Nanobody substitutions at the surface of the copper chaperone CopZ

The target was CopZ from Actinomycetota, a small copper chaperone, and the sequence used may be one domain of the protein. The binding site covered one face of a helix, the strands beside it and neighbouring loops.

Target sequence: MSTTTATTRTVLRAEGFSCPSCVTTIERRLGRLDGVTAVAVRFASARIEVEHDPQRVSVDDLVAAVASVGYAARPA

Starting nanobody (VHH): QLQLVESGGGLVQAGGSLRLSCTASGSYASMGWFRQGPGKEREFVAYILDRGGKTYYADSVKGRFTISRDNAKNTLYLQMNSLKSEDTAVYYCAAVSASDYSGFVWGKGTRVTVSS

This is the structural model for those sequences.
């Protein structure tokens, strides 16, 4: 049996990016979730790219985590 | 335009309960509650995804607060039980418009004061 971690790549569209600190805040919040292996916030395109194990952290969990630091997001 | 009106705030003794309401005028995708205590930054309280979606809570309110919504009335509720002085804040309703994706629409807030 493969030892490959079952991860997927999710892209969220975010709203309300107004300053560079929101990038760091979002990346830190998402990066601390159990099951997230990579986070990249694309400020210019207002996208949040997340690699995660959907069994541990779902897309809904990602949206809620972004909301918890004050930003609206939805699956792209 | 989506507008949000909060109500139900007031003065309550520690250990007491209070129910906040937020009525939306317009289409929304998701809604939640935030609060801002004296001299503090606004912080997350609770969020509900989609019209029948999963609920999320800040650790400081889990087990004490319950978020819910009545889709027929376009109304979001926050049931706050076992209130503590730390819960004193202005509580804000926030929503994501279903037709305008420019971020959160915010209500004006409703004050909750918890006295010991």

Nothing was measured in the laboratory: all structures and effects on binding were computed. Residues are numbered sequentially along each chain, without an antibody numbering scheme.

In the starting model, binder F44, Y47, L49, K54 and Y56 lay along the target helix between D60 and S68. From the binder's CDR3 loop, F104 reached target A67 and G70 to A72, and Y101 met target R74. Each step was made on the best design so far, the incumbent, and compared with it.

1. L49F replaced a leucine at the start of the binder's CDR2 that rested on target D60, V63 and A64. The substitution was predicted to improve binding and was carried forward. Phenylalanine touched the same residues, so the contacts alone did not explain the gain, though its shape may have suited this largely nonpolar patch better than leucine's.

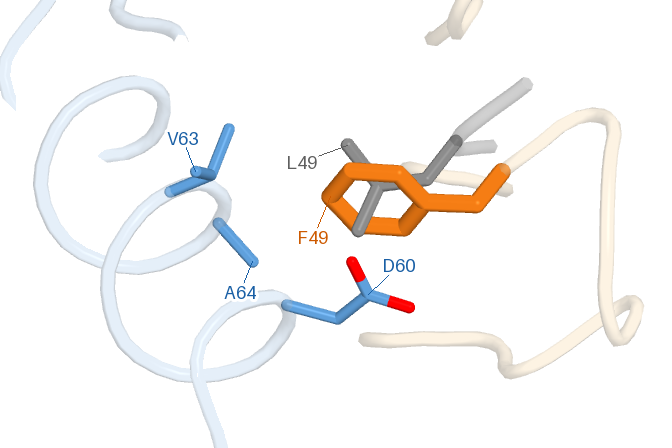
L49F beside target D60, V63 and A64, with the old side chain in gray, the new one in orange and target residues in blue. In every panel, a dashed line is a polar contact in that particular model; a bond that most other predictions lack is treated as absent in the text.

2. Y47T, F49M and Y101M changed three binder aromatics: Y47 lay on target A67, F49 on target D60, V63 and A64, and Y101 on target R13 and R74. The variant was far inferior by the score and was dropped. It could not be placed reliably on the target. Loss of broad packing surfaces was a plausible cause, but no single substitution could be blamed.

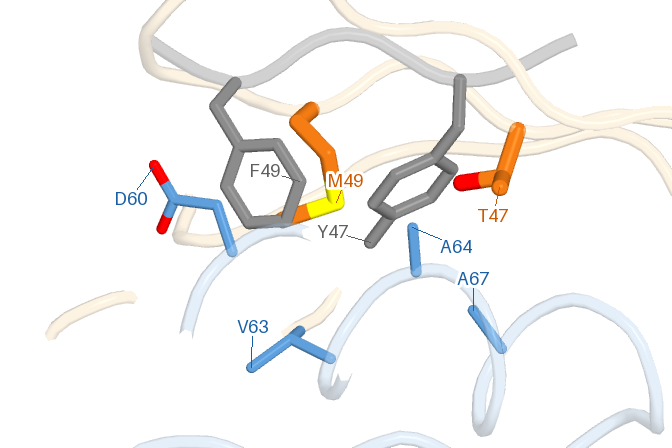
F49M and Y47T with target D60, V63, A64 and A67.

3. F49R put a positive charge where the binder's ring covered target D60, V63 and A64. This was predicted to destabilize the complex severely, and F49 stayed. No trustworthy pose emerged. Although arginine can pair with aspartate, its charged tip was probably a poor partner for the valine and alanine.

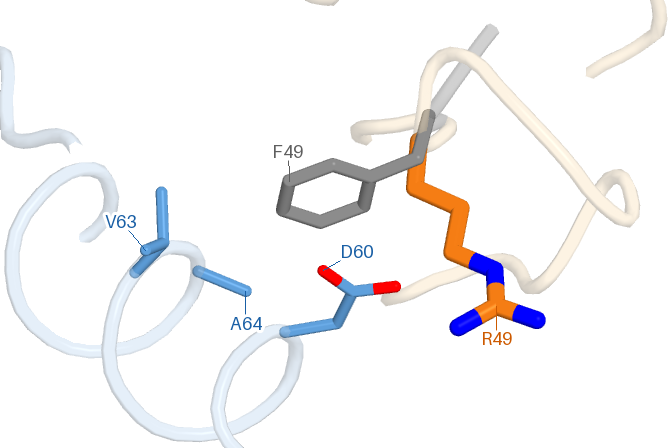
F49R laid onto the incumbent's pose, with target D60, V63 and A64.

4. Y101H, S102I and F104R altered CDR3, where Y101 met target R13 and R74, S102 grazed target E15, and F104 lay against target A67, Y71 and A72. Together they were predicted to impair binding greatly, and none was kept. The binding geometry became uncertain. A charge in place of the nonpolar F104 may have contributed, but its effect was not isolated.

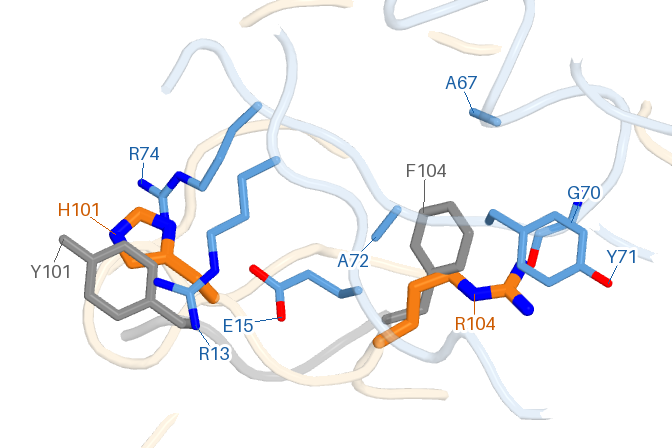
F104R and Y101H laid onto the incumbent's pose, with target R13, E15, A67, G70, Y71, A72 and R74.

5. F104M exchanged the ring lying on target A67, Y71 and A72 for a flexible nonpolar chain. The modelled interface deteriorated, so F104 remained. Methionine touched target G70, Y71 and A72 but missed A67. Binder F34 and V96 picked up target S68 and A72, respectively, while binder F49 lost target D60. A rigid ring seemed better at bridging the target's helix and the loop after it.

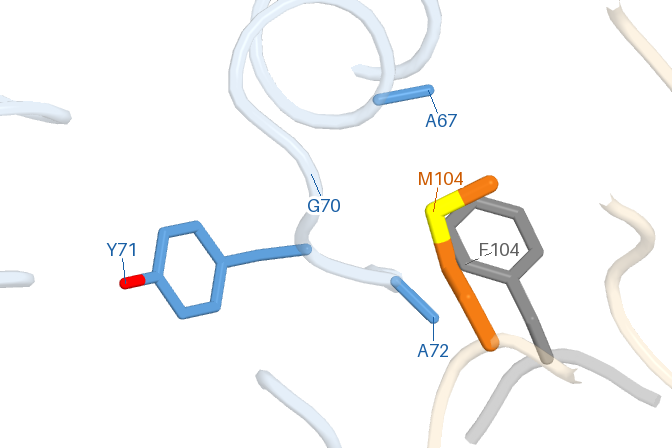
F104M with target A67, G70, Y71 and A72.

6. F104V placed a short, branched side chain at the same contact with target A67, Y71 and A72. It was predicted to weaken binding sharply and was discarded. There was no dependable pose to inspect. Taken with methionine, the result suggested that this position needed size and reach as well as hydrophobicity.

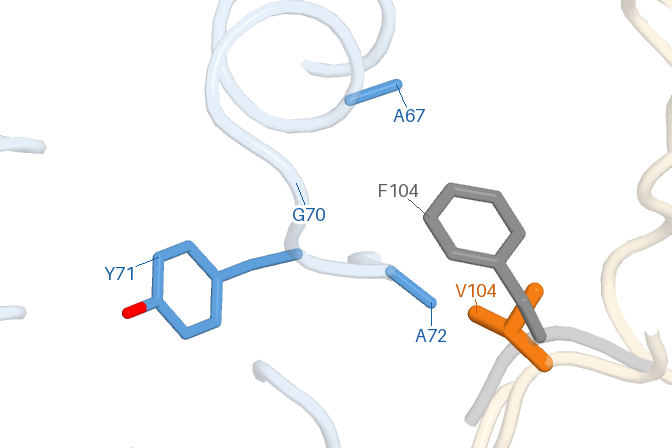
F104V laid onto the incumbent's pose, with target A67, G70, Y71 and A72.

7. A29Y enlarged an alanine in the binder's CDR1 that had no consistent contact with the target. The modelled interface improved greatly, and the variant became the incumbent. The tyrosine reached target V63, R74 and P75, while binder F44 gained target A67 and binder Y47 gained target A64. The ring probably filled an empty space between helix and strand, helping the rest of the nanobody to settle.

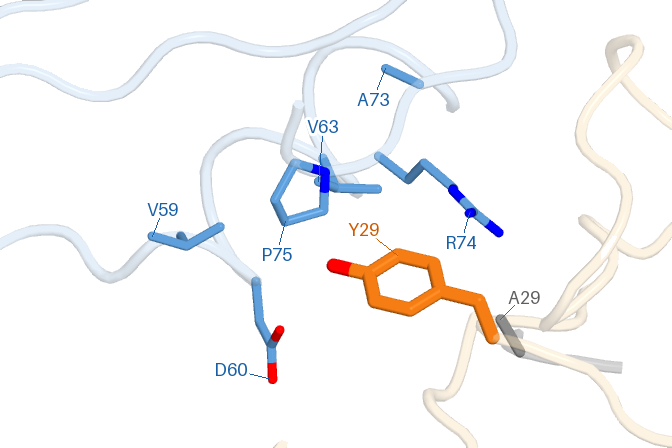
A29Y with target V59, D60, V63, A73, R74 and P75.

8. Y29R swapped that tyrosine, seated on target V63, R74 and P75, for arginine. By the score the variant was far inferior, and Y29 was retained. Arginine found no lasting partner, the backbone hydrogen bonds from binder S97 and A98 to target R74 disappeared, and binder F44 left target A67. Repulsion from target R74 may have disturbed this edge of the interface.

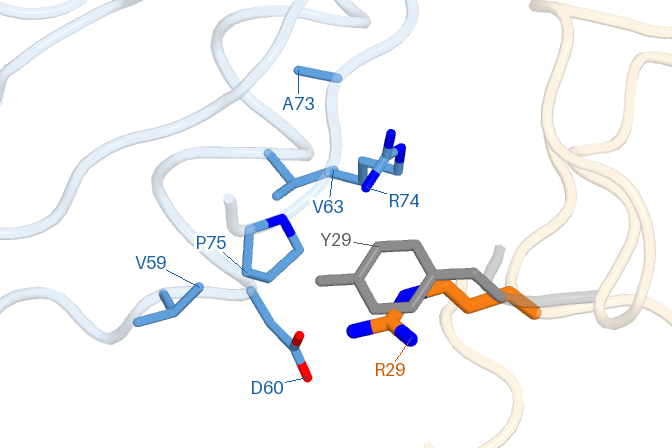
Y29R with target V59, D60, V63, A73, R74 and P75.

9. F49H substituted a smaller, polar ring for the one on target D60, V63 and A64. It was predicted to impair binding heavily and was not kept. Histidine touched target D60 and V63 and hydrogen-bonded to the D60 backbone, but lost A64. Elsewhere, binder F44 lost target A67, while binder Y101 bonded to the backbone of target P75 and binder F104 reached target G70. The new contacts apparently could not make up for poorer nonpolar cover of the helix.

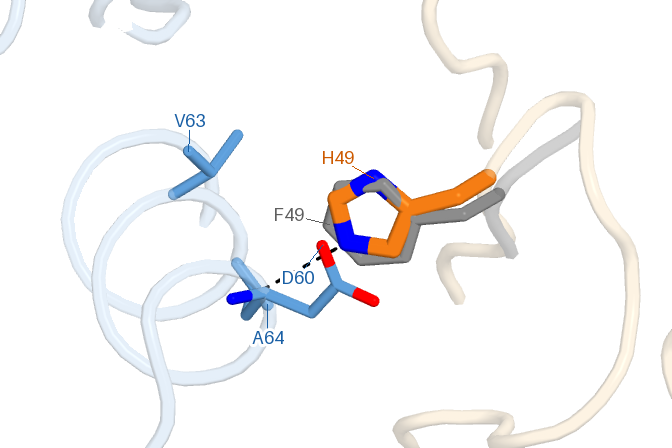
F49H with target D60, V63 and A64.

10. F49L, S99D and S102I came together. Binder F49 had covered target D60, V63 and A64, whereas S99 and S102 only brushed target R74 and E15, respectively. The combination was predicted to destabilize the complex greatly, and the incumbent stood. In the variant, L49 missed target V63, D99 made a backbone hydrogen bond to target R74, and I102 lay on target R13, A14, E15 and R74. Binder Y101 lost target R13 and R74, perhaps displaced by the isoleucine. Leucine had already been inferior at 49, but each substitution's share was unknown.

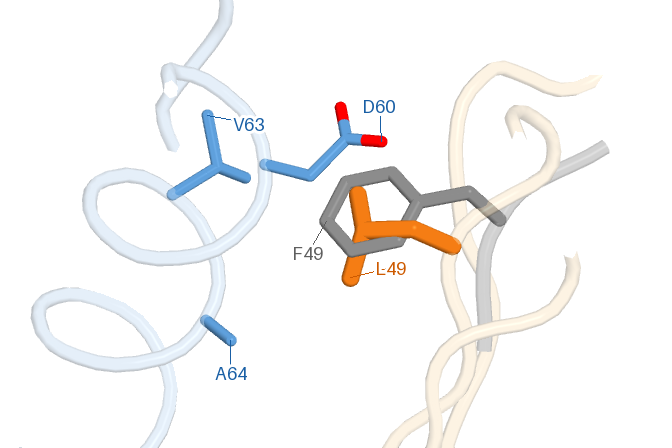
F49L with target D60, V63 and A64.

11. S102R lengthened a CDR3 serine that made only glancing contact with target E15. Predicted binding was essentially unchanged, and serine stayed. The arginine also merely skimmed E15 and formed no salt bridge, so an opposite charge nearby seemed insufficient without suitable geometry.

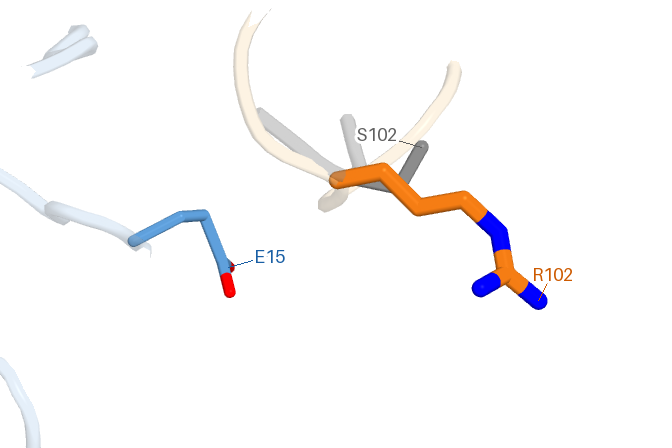
S102R with target E15.

12. G52S, D100Y and Y101F changed CDR2 and CDR3. Binder G52 and D100 had no persistent target contacts, while Y101 lay across target R13, A14, E15, A72 and R74 and hydrogen-bonded to the backbones of E15 and A72. The set was predicted to strengthen binding, and all three were carried forward. S52 formed a hydrogen bond to target D60, and Y100 lightly touched target R74. F101 gave up the tyrosine's hydrogen bonds but kept its packing and added target A73, while binder Y29 lost target V63. Either the new bond or the broader packing could have helped, and the step did not separate them.

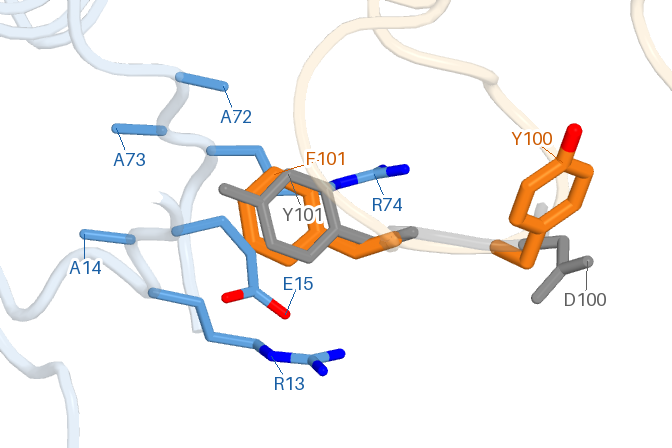
Y101F and D100Y with target R13, A14, E15, A72, A73 and R74.

13. S52L removed the binder hydroxyl that bonded to target D60. The variant was about level by the score, so S52 remained. Leucine made no stable contact, but binder R51 formed a salt bridge with target D60. That bridge may have compensated, or the serine's bond may have been worth little.

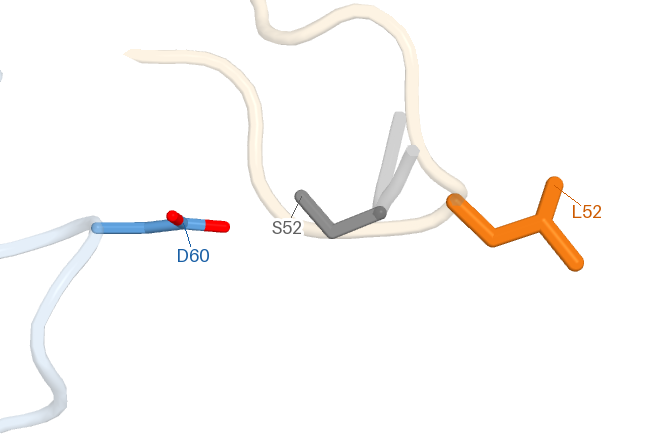
S52L with target D60.

14. Y29N, S52R and F101G replaced the tyrosine on target R74 and P75, the serine bonded to target D60, and the phenylalanine spanning target R13 to E15 and A72 to R74. The modelled interface deteriorated badly, and the variant was set aside. N29 only grazed target R74, R52 had no regular partner, and G101 offered just a backbone hydrogen bond to target R74. Binder F44 and F49 also lost target A67 and A64, respectively. Removing two large rings was the likely cost, although the effects were not separable.

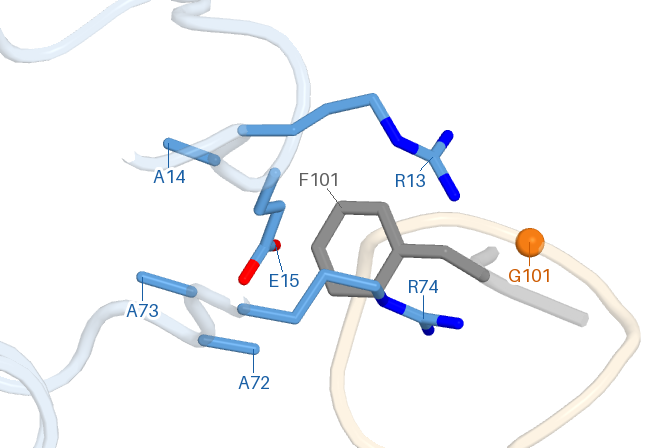
F101G with target R13, A14, E15, A72, A73 and R74.

15. F49R was tried again, now on the newer incumbent, whose F49 still sat on target D60, V63 and A64. It was predicted to weaken binding greatly and was rejected. This time the arginine was modelled in a salt bridge with target D60, with no contact to V63 or A64. Binder Y47 reached target V63 and binder Y56 bonded to the backbone of target D60, but binder F44 lost target A67. The ion pair appeared to be a poor trade for nonpolar packing.

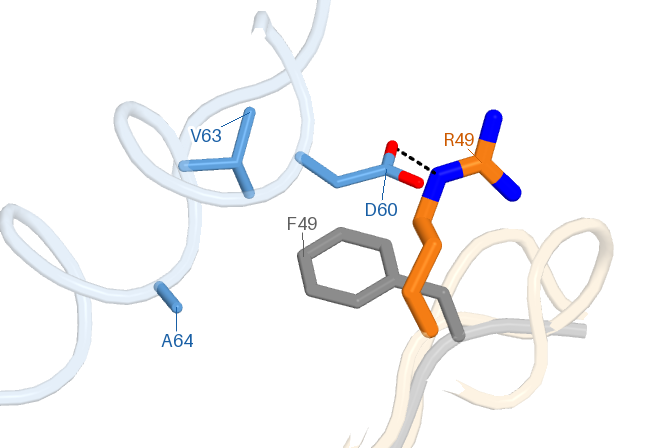
F49R with target D60, V63 and A64.

16. V96I added a carbon to a valine at the base of the binder's CDR3, which lay at the fringe of target A72, A73 and R74. The change was predicted to be neutral and was not adopted. Isoleucine settled against target A72, a contact presumably too minor to matter.

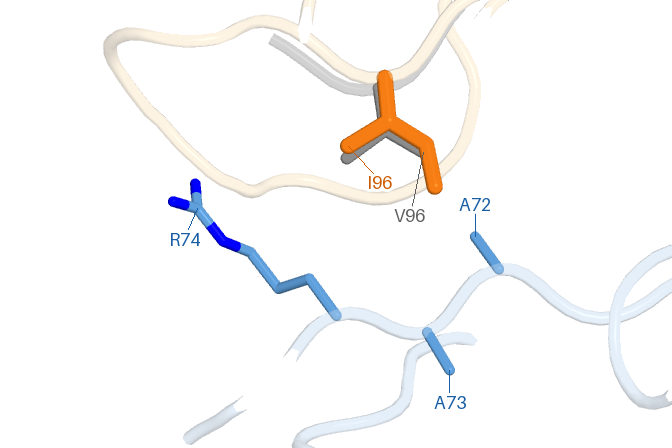
V96I with target A72, A73 and R74.

17. Y56R replaced a binder tyrosine just after CDR2 that lay on target D60, D61 and A64 and hydrogen-bonded to both the side chain and the backbone of D61. The substitution was predicted to impair binding, and Y56 was kept. Arginine touched target A64 and A65, made neither bond, and came close to the target's own R29. The lost bonds and the like-charge repulsion probably both counted.

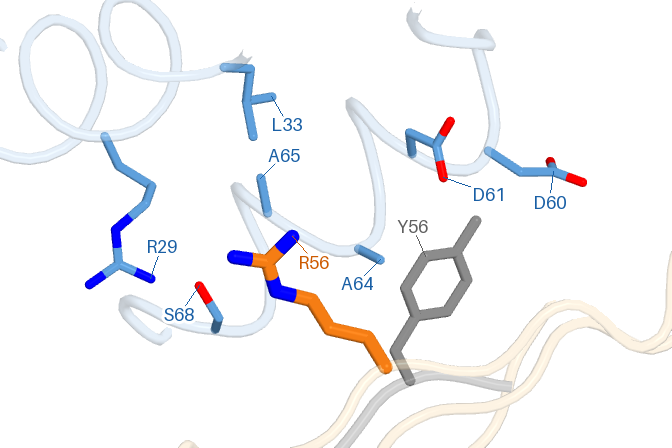
Y56R with target R29, L33, D60, D61, A64, A65 and S68.

18. Y56V put a small nonpolar residue in place of the same tyrosine, which covered target D60, D61 and A64 and bonded to D61. This variant was inferior by the score and was dropped. Valine reached only target A64. Since a loss occurred here without any added charge, tyrosine's value likely lay in its ring and its hydrogen bonds.

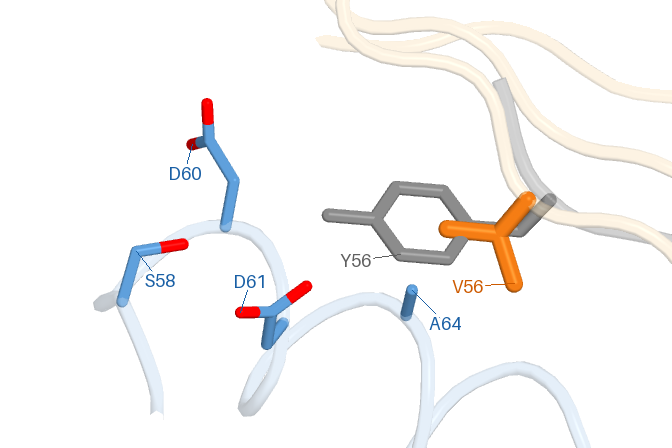
Y56V with target S58, D60, D61 and A64.

19. F49I exchanged the binder ring on target D60, V63 and A64 for a branched aliphatic chain. Predicted binding stayed about the same, and the incumbent was retained. Isoleucine touched target D60 and V63, while binder Y29 regained target V63 and binder V96 met target R74. Position 49 therefore seemed to need a well-fitting hydrophobic group, not necessarily an aromatic one. The contacts did not establish why isoleucine matched phenylalanine when leucine, in an earlier background, had not.

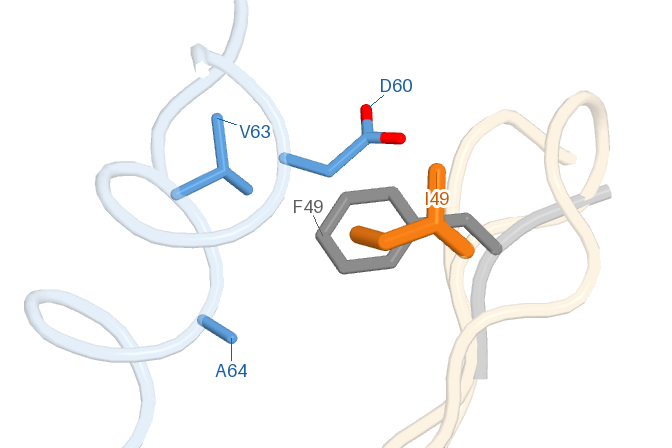
F49I with target D60, V63 and A64.

The best design overall was the incumbent from step 12, which differed from the start by A29Y, L49F, G52S, D100Y and Y101F. It was far superior to the start by the score, and its interface was predicted with confidence.

Final sequence: QLQLVESGGGLVQAGGSLRLSCTASGSYYSMGWFRQGPGKEREFVAYIFDRSGKTYYADSVKGRFTISRDNAKNTLYLQMNSLKSEDTAVYYCAAVSASYFSGFVWGKGTRVTVSS

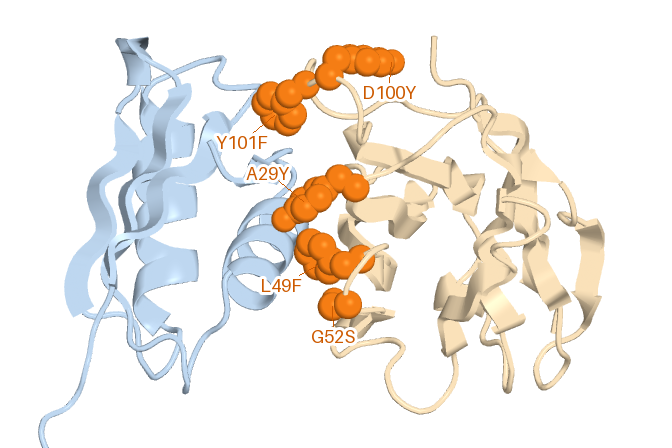
The whole final complex, with the target in pale blue, the binder in pale orange and the side chains that differ from the start as orange spheres.

For this target, the predictions favored large, mostly aromatic side chains spread over the helix and the adjoining strands. The clearest single gain came from tyrosine at binder position 29, against target R74 and P75. Binder position 49 was best served by phenylalanine or isoleucine over target V63, and 104 by phenylalanine spanning target A67, Y71 and A72. At binder position 56, the preference was for tyrosine hydrogen-bonded to target D61. Every incumbent had an aromatic ring at 101 against target R74, although that position was never changed alone. Binder F44 and Y47 on the helix, the salt bridge from binder K54 to target D61, and backbone bonds from binder S97 and A98 to target R74 supported the modelled interface. Binder positions 52, 96 and 102 tolerated the single substitutions tried.

The predictions disfavored arginine at binder positions 29, 49 and 56, despite the acidic residues on the target helix. They also disfavored histidine at 49, valine at 56, and methionine or valine at 104. At 49 in particular, a new hydrogen bond or salt bridge was not predicted to repay the loss of nonpolar packing.